Researcher: The target is formamidopyrimidine-DNA glycosylase, a DNA repair enzyme, from Gammaproteobacteria. The binder is a nanobody, numbered sequentially rather than by an antibody scheme.

Target sequence: MPELPEVETSRRGIEPHLVGATILHAVVRNGRLRWPVSEEIYRLSDQPVLSVQRRAKYLLLELPEGWIIIHLGMSGSLRILPEELPPEKHDHVDLVMSNGKVLRYTDPRRFGAWLWTKELEGHMC

Starting design: QLQLVESGGGLVQAGGSMRLSCAASRNIRNYLVGWHRQAPGKQRELVAKIFLGVTYYADSVKGRFTISRDNTKNTVYLQMNSLKVEDTAVYYCAAGEDLDGFEYWGQGTQVTVSS

A model of the two together, with the target as the first chain:
């Protein structure tokens, strides 16, 4: 189960591959998570990743247009993979990156969340 | 140790409006916060929830109820419009540190909608 230390490990693992790269688009293969995947995620286009932050158990991807909020739930994980690697059964969301990689979200139980907000409440820095 | 106190309930005529408030004892900007209700003889049900500006509503209240938060007051609101007799219940504010559930609960406030 992803607890605070495991979420921080994920943040540190993905940050070097995302910051400075651009999200070309997302591929949402199954949007029926515990919280439905936000409509804005389906429509992502050409958004540079400005930062990868953590607040409690939430991963926060800062984009010029807003924030992607990722919660891994009980069984969710994130991997940085070559874009040519085909997805498997429980690979529900990819962010296709300009650097030839994908950020791939896997969650057999679908208890995680992919949310969008234009502005985070409270100070992030 | 997080404490939640609901207020704003009472008696209202069908078709009317009412605003509930949930005051938290400390900053809850990073918490999942929700309103649940329990009518007599029924199970408690989620009405609405909010997390970092993202909202969710039960189908029975969509378009009539609005959840919101005032970051400066550690307060979450439920604006209830076009009230129906079926909305009669005790309304509970709840919060959780995780999107999976609600760990902290208020004592509830009665909302009674008369025809």
């Amino acid at each position: 189960m992803p607890e605070l230390p495991e979420v921080e490990t994920s943040r540190r693992g993905i940050e070097p591959h995302l910051v400075g790269a651009t999200i070309l688009h997302a591929v949402v293969r199954n949007g029926r998570l515990r919280w439905p995947v936000s409509e804005e995620i389906y429509r992502l286009s050409d958004q540079p990743v400005l930062s990868v932050q953590r607040r409690a158990k939430y991963l926060l991807l800062e984009l010029p247009e807003g924030w992607i909020i990722i919660h891994l739930g009980m069984s969710g994980s994130l991997r940085i993979l070559p874009e040519e690697l085909p997805p498997e059964k429980h690979d529900h969301v990819d962010l296709v990156m300009s650097n030839g990689k994908v950020l791939r979200y896997t969650d057999p139980r679908r208890f995680g969340a992919w949310l969008w907000t234009k502005e985070l409440e409270g100070h992030m820095c | 140790q997080l404490q939640l106190v609901e207020s704003g309930g009472g008696l209202v005529q069908a078709g009317g409006s009412m605003r509930l408030s949930c005051a938290a004892s400390r900053n809850i900007r990073n918490y999942l916060v929700g309103w649940h209700r329990q009518a007599p003889g029924k199970q408690r049900e989620l009405v609405a929830k909010i997390f970092l500006g993202v909202t969710y509503y039960a189908d029975s209240v969509k378009g009539r109820f609005t959840i919101s938060r005032d970051n400066t007051k550690n307060t979450v609101y439920l604006q209830m419009n076009s009230l129906k007799v079926e909305d009669t219940a005790v309304y509970y504010c709840a919060a959780g540190e995780d999107l999976d559930g609600f760990e902290y609960w208020g004592q509830g406030t009665q909302v009674t909608v008369s025809s």

How does the design sit?

Modeller: Every structure and binding outcome here is a computed prediction, not a measurement. The binder's L32, K49, V54, Y56 and L99 surround target W35, with F51 and L99 against target Y58. In CDR3, D98 and D100 form salt bridges with target K57 and R34, respectively.

Researcher: Binder D98 also hydrogen-bonds to target H71. What does D98F do?

Modeller: Predicted affinity is about unchanged. The ring lies against target R34, W35, Y58, H71 and A113, but binder L99 shifts off W35 and Y58, and both CDR3 salt bridges go. Gains and losses may cancel.

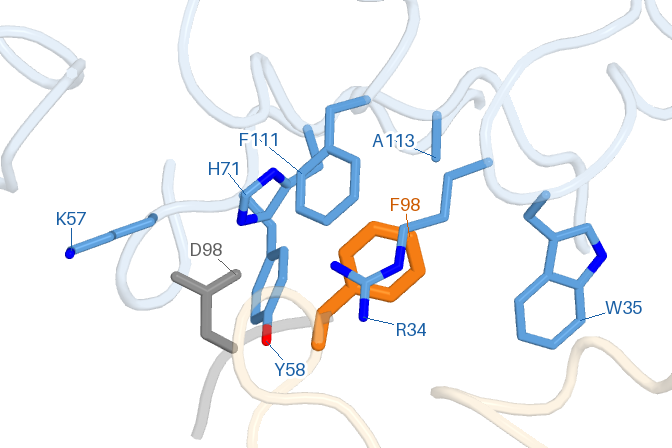
D98F near target W35, K57, Y58 and H71, with the old side chain gray, the new one orange and target residues blue. Each close-up shows one of several predicted models, with close polar atoms joined by dashes; the description keeps to bonds found in a majority of the models.

Researcher: What about L52T, G53S and D98K together? Besides those D98 contacts, L52 rests on target I69 and G53 grazes target E121.

Modeller: The calculation disfavors this candidate and gives it no reliable placement. Lysine could repel target K57, but the replacements cannot be judged separately.

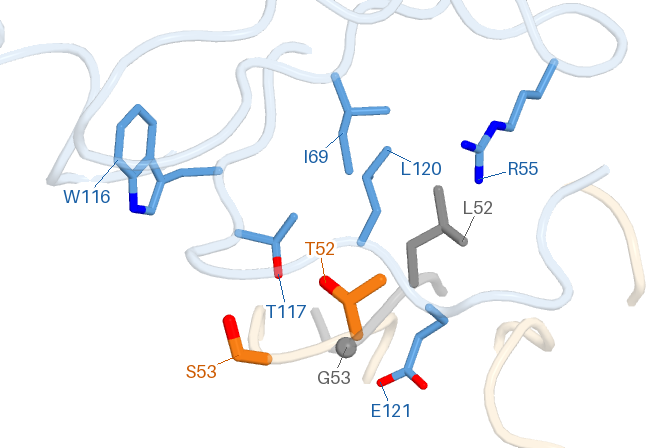
L52T and G53S near target I69, W116 and E121.

Researcher: And D98N, removing the charge that pairs with target K57?

Modeller: There is little predicted change. Asparagine only brushes target Y58, while binder F51 gains contact with target W35. The salt bridge appears dispensable here.

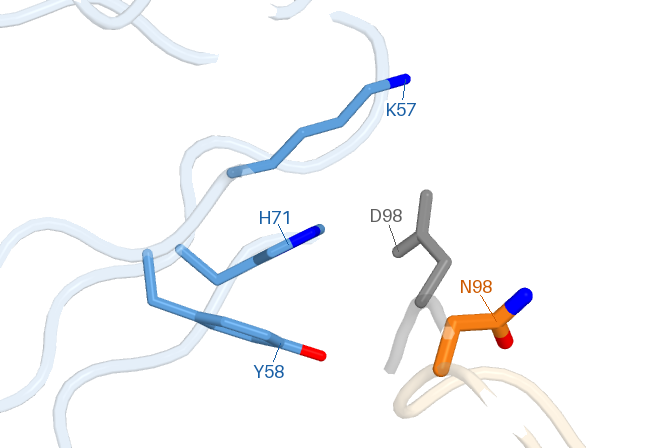
D98N near target K57, Y58 and H71.

Researcher: In CDR1, N30 lies against target R55. How does N30Q fare?

Modeller: The modelled interaction holds level. The longer amide meets target M124 instead, apparently an even trade.

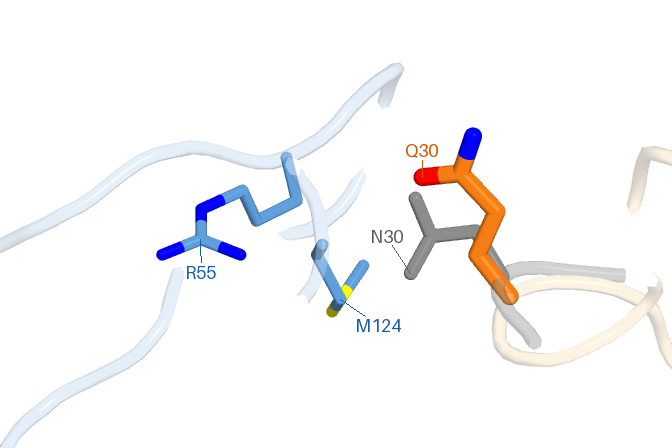
N30Q near target R55 and M124.

Researcher: L32, also in CDR1, touches target W35. What happens with L32Y?

Modeller: Predicted affinity falls, and the binding arrangement becomes uncertain. The space beside the tryptophan may not suit a bulkier ring.

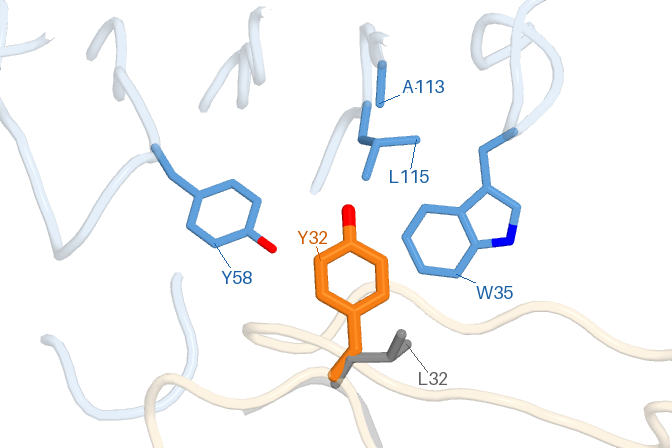
L32Y near target W35, Y58 and L115.

Researcher: Y56 meets target W35 from CDR2. What about Y56M?

Modeller: The calculation has no real preference. Methionine still touches W35, suggesting that a nonpolar surface suffices without a ring.

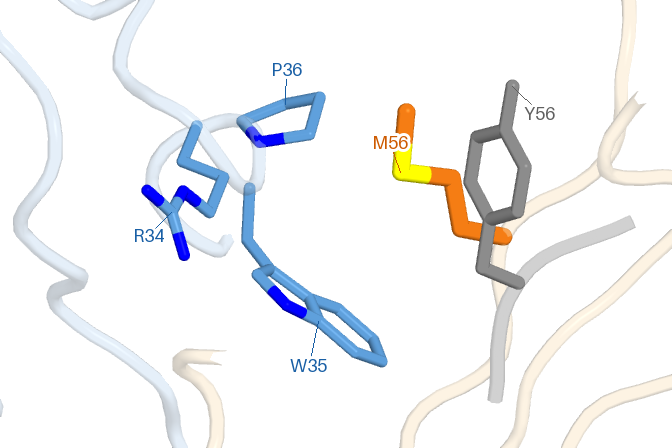
Y56M near target R34, W35 and P36.

Researcher: How about D98L, at the aspartate bonded to target K57 and H71?

Modeller: That is a predicted loss, with no dependable pose. Losing the charge is not a sufficient explanation, since phenylalanine and asparagine are tolerated. The starting design remains the running best.

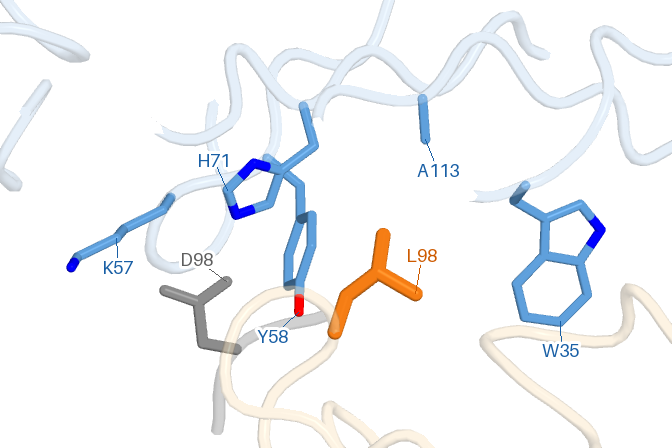
D98L near target K57, Y58 and H71.

Researcher: G53 in CDR2 has only its glancing contact with target E121. What does G53D do?

Modeller: Predicted affinity rises, and this candidate becomes the running best. Aspartate just brushes target W116. Binder R29 gains target H123 and F51 gains target W35, while L52 leaves target I69. Replacing flexible glycine may settle the loop, though the aspartate's own contacts explain little.

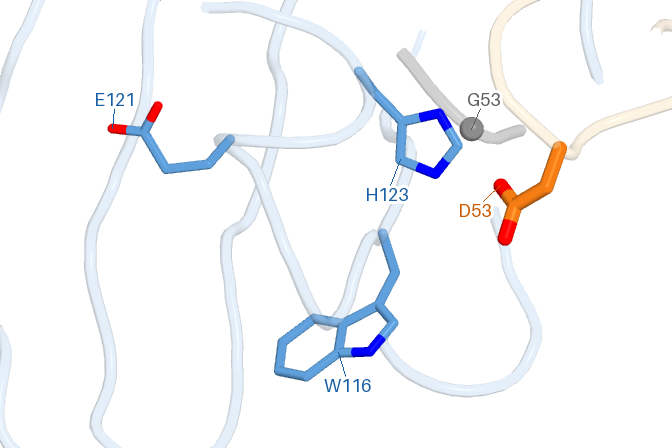
G53D near target W116, E121 and H123.

Researcher: In CDR3, L99 sits against target W35, Y58 and H71, its backbone now hydrogen-bonded to target R34. And L99E?

Modeller: It is strongly disfavored by the calculation, which finds no convincing arrangement. Burying a carboxylate among those rings probably costs too much.

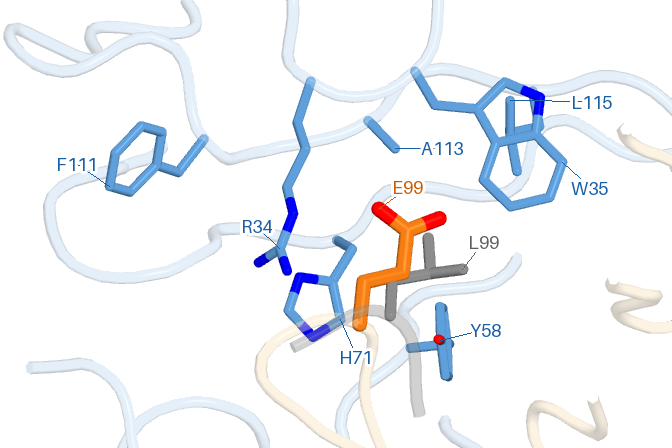
L99E near target R34, W35, Y58 and H71.

Researcher: Binder D53 only skims target W116. What about D53S?

Modeller: The modelled interaction gets weaker and the placement unreliable. Merely replacing glycine seems insufficient, so aspartate's charge or shape may matter.

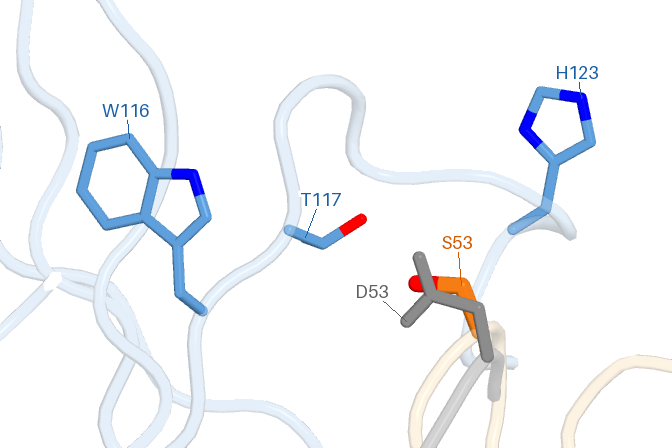
D53S near target W116, T117 and H123.

Researcher: Take N30L, L32F and L99T together. N30 now touches target H123 and M124, L32 touches target W35, and L99 meets target W35, Y58 and H71.

Modeller: Predicted affinity falls. No trustworthy pose emerges, and no single replacement can be blamed, although the result echoes those for a ring at binder position 32 and a polar group at 99.

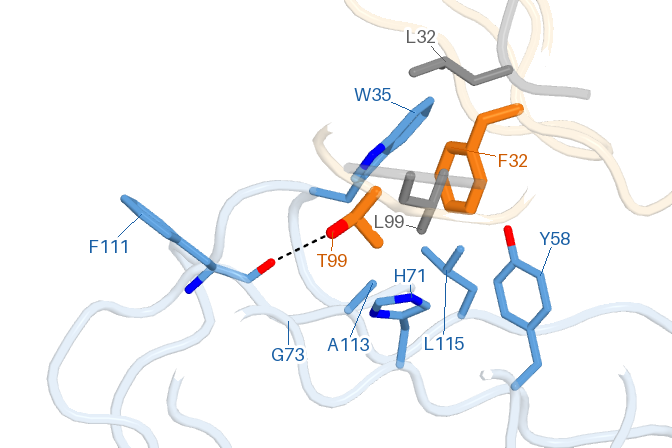
L99T and L32F near target W35, Y58 and H71.

Researcher: L52 in CDR2 now rests on target M124. How does L52Y fare?

Modeller: It brings a predicted gain and joins G53D in the running best. Tyrosine lies against target Y58, I69 and L120 and hydrogen-bonds to target R55 and Y58. A ring with a hydroxyl plausibly suits this partly nonpolar, partly polar patch. Binder N30 also gains a hydrogen bond to target R55, though L99 loses target Y58.

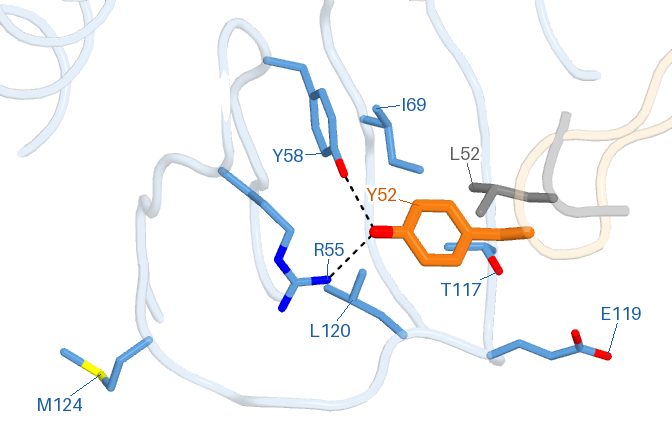
L52Y near target R55, Y58, I69 and L120.

Researcher: With binder N30 bonded to target R55, what does N30Y do?

Modeller: The modelled interaction gets much weaker. The ring touches R55 without the hydrogen bond, and binder Y52 loses its hold on target Y58. In this loop context, the added bulk may disturb Y52.

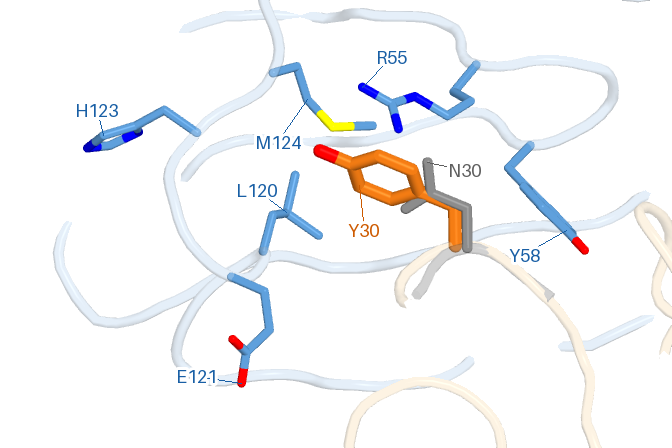
N30Y near target R55, Y58 and H123.

Researcher: Binder D53 now hydrogen-bonds to target T117 but sits close to the like charge of target E119. What about D53K?

Modeller: The calculation disfavors it. Lysine merely grazes target E121, and binder Y52 loses its packing against target Y58. The short hydrogen-bond acceptor may be worth more than a complementary charge.

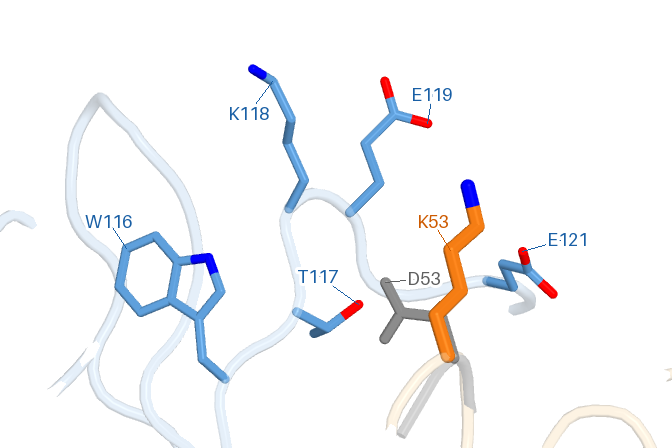
D53K near target T117, E119 and E121.

Researcher: And L32W, K49L and D53H together? L32 and K49 both touch target W35, while D53 holds target T117.

Modeller: The predicted loss is large, and the binder has no settled position. Crowding at W35 or losing the T117 bond could contribute, but neither is isolated.

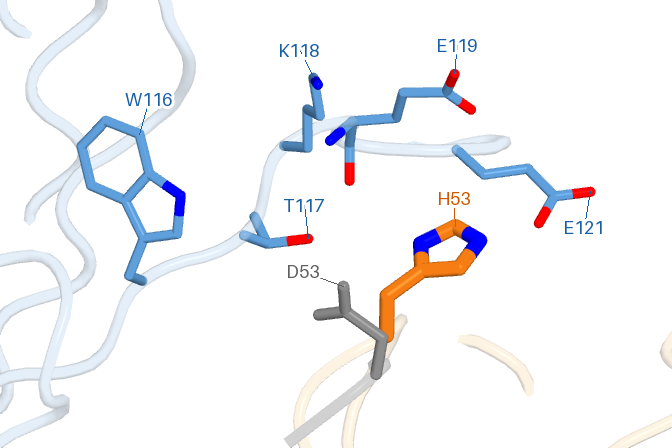
D53H near target W116, T117 and E119.

Researcher: Consider N30Y, Y31P and G101E. N30 bonds to target R55, while Y31 in CDR1 and G101 in CDR3 make no consistent target contact.

Modeller: Predicted affinity rises sharply, and all three enter the running best. E101 forms a salt bridge with target K57, P31 rests on target M124, and Y30 just brushes target H123. Binder Y52 adds target T117 and H123, and D53 bonds to the backbone of target K118, although L32 leaves target W35. Proline may reshape CDR1 to accommodate a tyrosine that is disfavored alone, but the credit belongs to the combination.

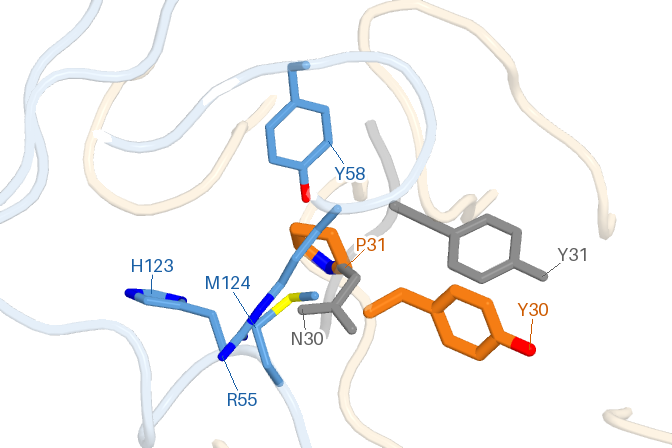
N30Y and Y31P near target R55, H123 and M124.

Researcher: V33 in CDR1 has no lasting contact with the target. What does V33M do?

Modeller: Predicted affinity stays about level, so valine is kept. Methionine does not engage the target either, which probably explains the indifference.

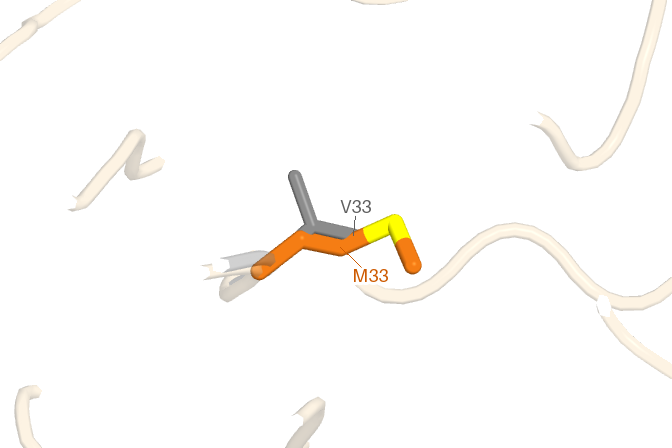
V33M, with no target residue close enough to be drawn.

Researcher: D100 in CDR3 has a salt bridge to target R34 and a hydrogen bond to target W35. How about D100Q?

Modeller: The modelled interaction gets weaker. Glutamine hydrogen-bonds to R34 and the backbone of target F111 and touches target H71, while binder D98 loses target Y58. These neutral contacts apparently do not make up for the charge pair.

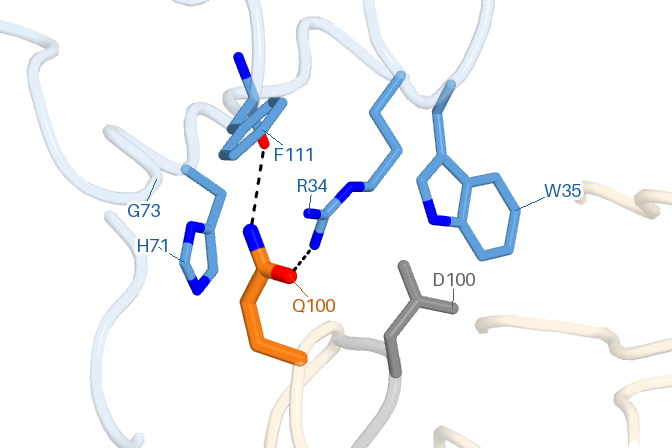
D100Q near target R34, W35, H71 and F111.

Researcher: What about P31L, K49I and E97M? P31 touches target M124, K49 touches target W35, and E97 in CDR3 skims target A56 and Y58.

Modeller: Predicted affinity falls steeply. L31 loses M124, I49 keeps W35, and M97 makes only faint contacts. Binder Y52 lets go of target Y58 and H123, which may outweigh regained contacts such as the salt bridge from D98 to target K57. The responsible replacement is unclear.

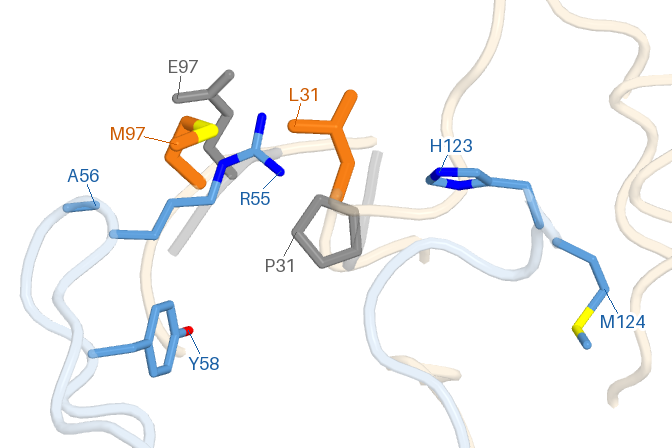
E97M and P31L near target A56, Y58 and M124.

Researcher: Which candidate is best overall?

Modeller: The one carrying N30Y, Y31P, L52Y, G53D and G101E. The calculation strongly favors it over the start and predicts its interface with confidence.

Final design: QLQLVESGGGLVQAGGSMRLSCAASRNIRYPLVGWHRQAPGKQRELVAKIFYDVTYYADSVKGRFTISRDNTKNTVYLQMNSLKVEDTAVYYCAAGEDLDEFEYWGQGTQVTVSS

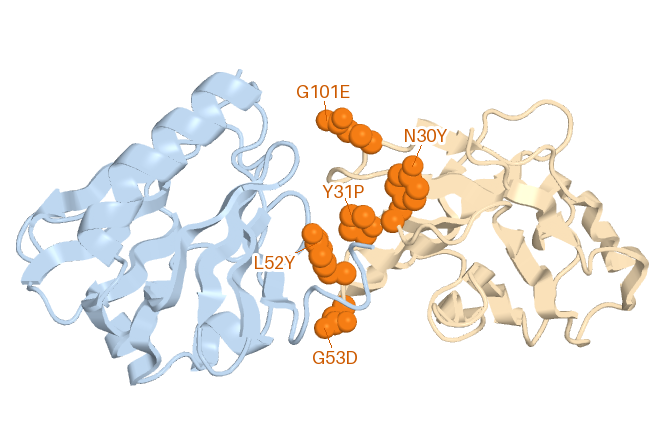
The whole final complex, with the target pale blue, the binder pale orange and side chains that differ from the start as orange spheres.

Researcher: What does this target want from a binder?

Modeller: The predictions favor a largely nonpolar cover over target W35, supplied by binder K49, F51, V54, Y56 and L99, with methionine tolerated at 56. Beside it, they favor tyrosine at binder position 52, packing and hydrogen-bonding at target Y58, and aspartate at 53, bonding to target T117, H123 and the K118 backbone. In CDR3, they favor an acid at 100 facing target R34. Glutamate at 101 facing target K57 and proline at 31 against target M124 are supported only as a set with binder Y30.

The predictions argue against glutamate at binder position 99, tyrosine and perhaps other rings at 32, serine or lysine at 53, leucine at 98, glutamine at 100, and N30Y alone. Every candidate seen to loosen binder Y52 from target Y58 is disfavored, so that contact looks worth protecting.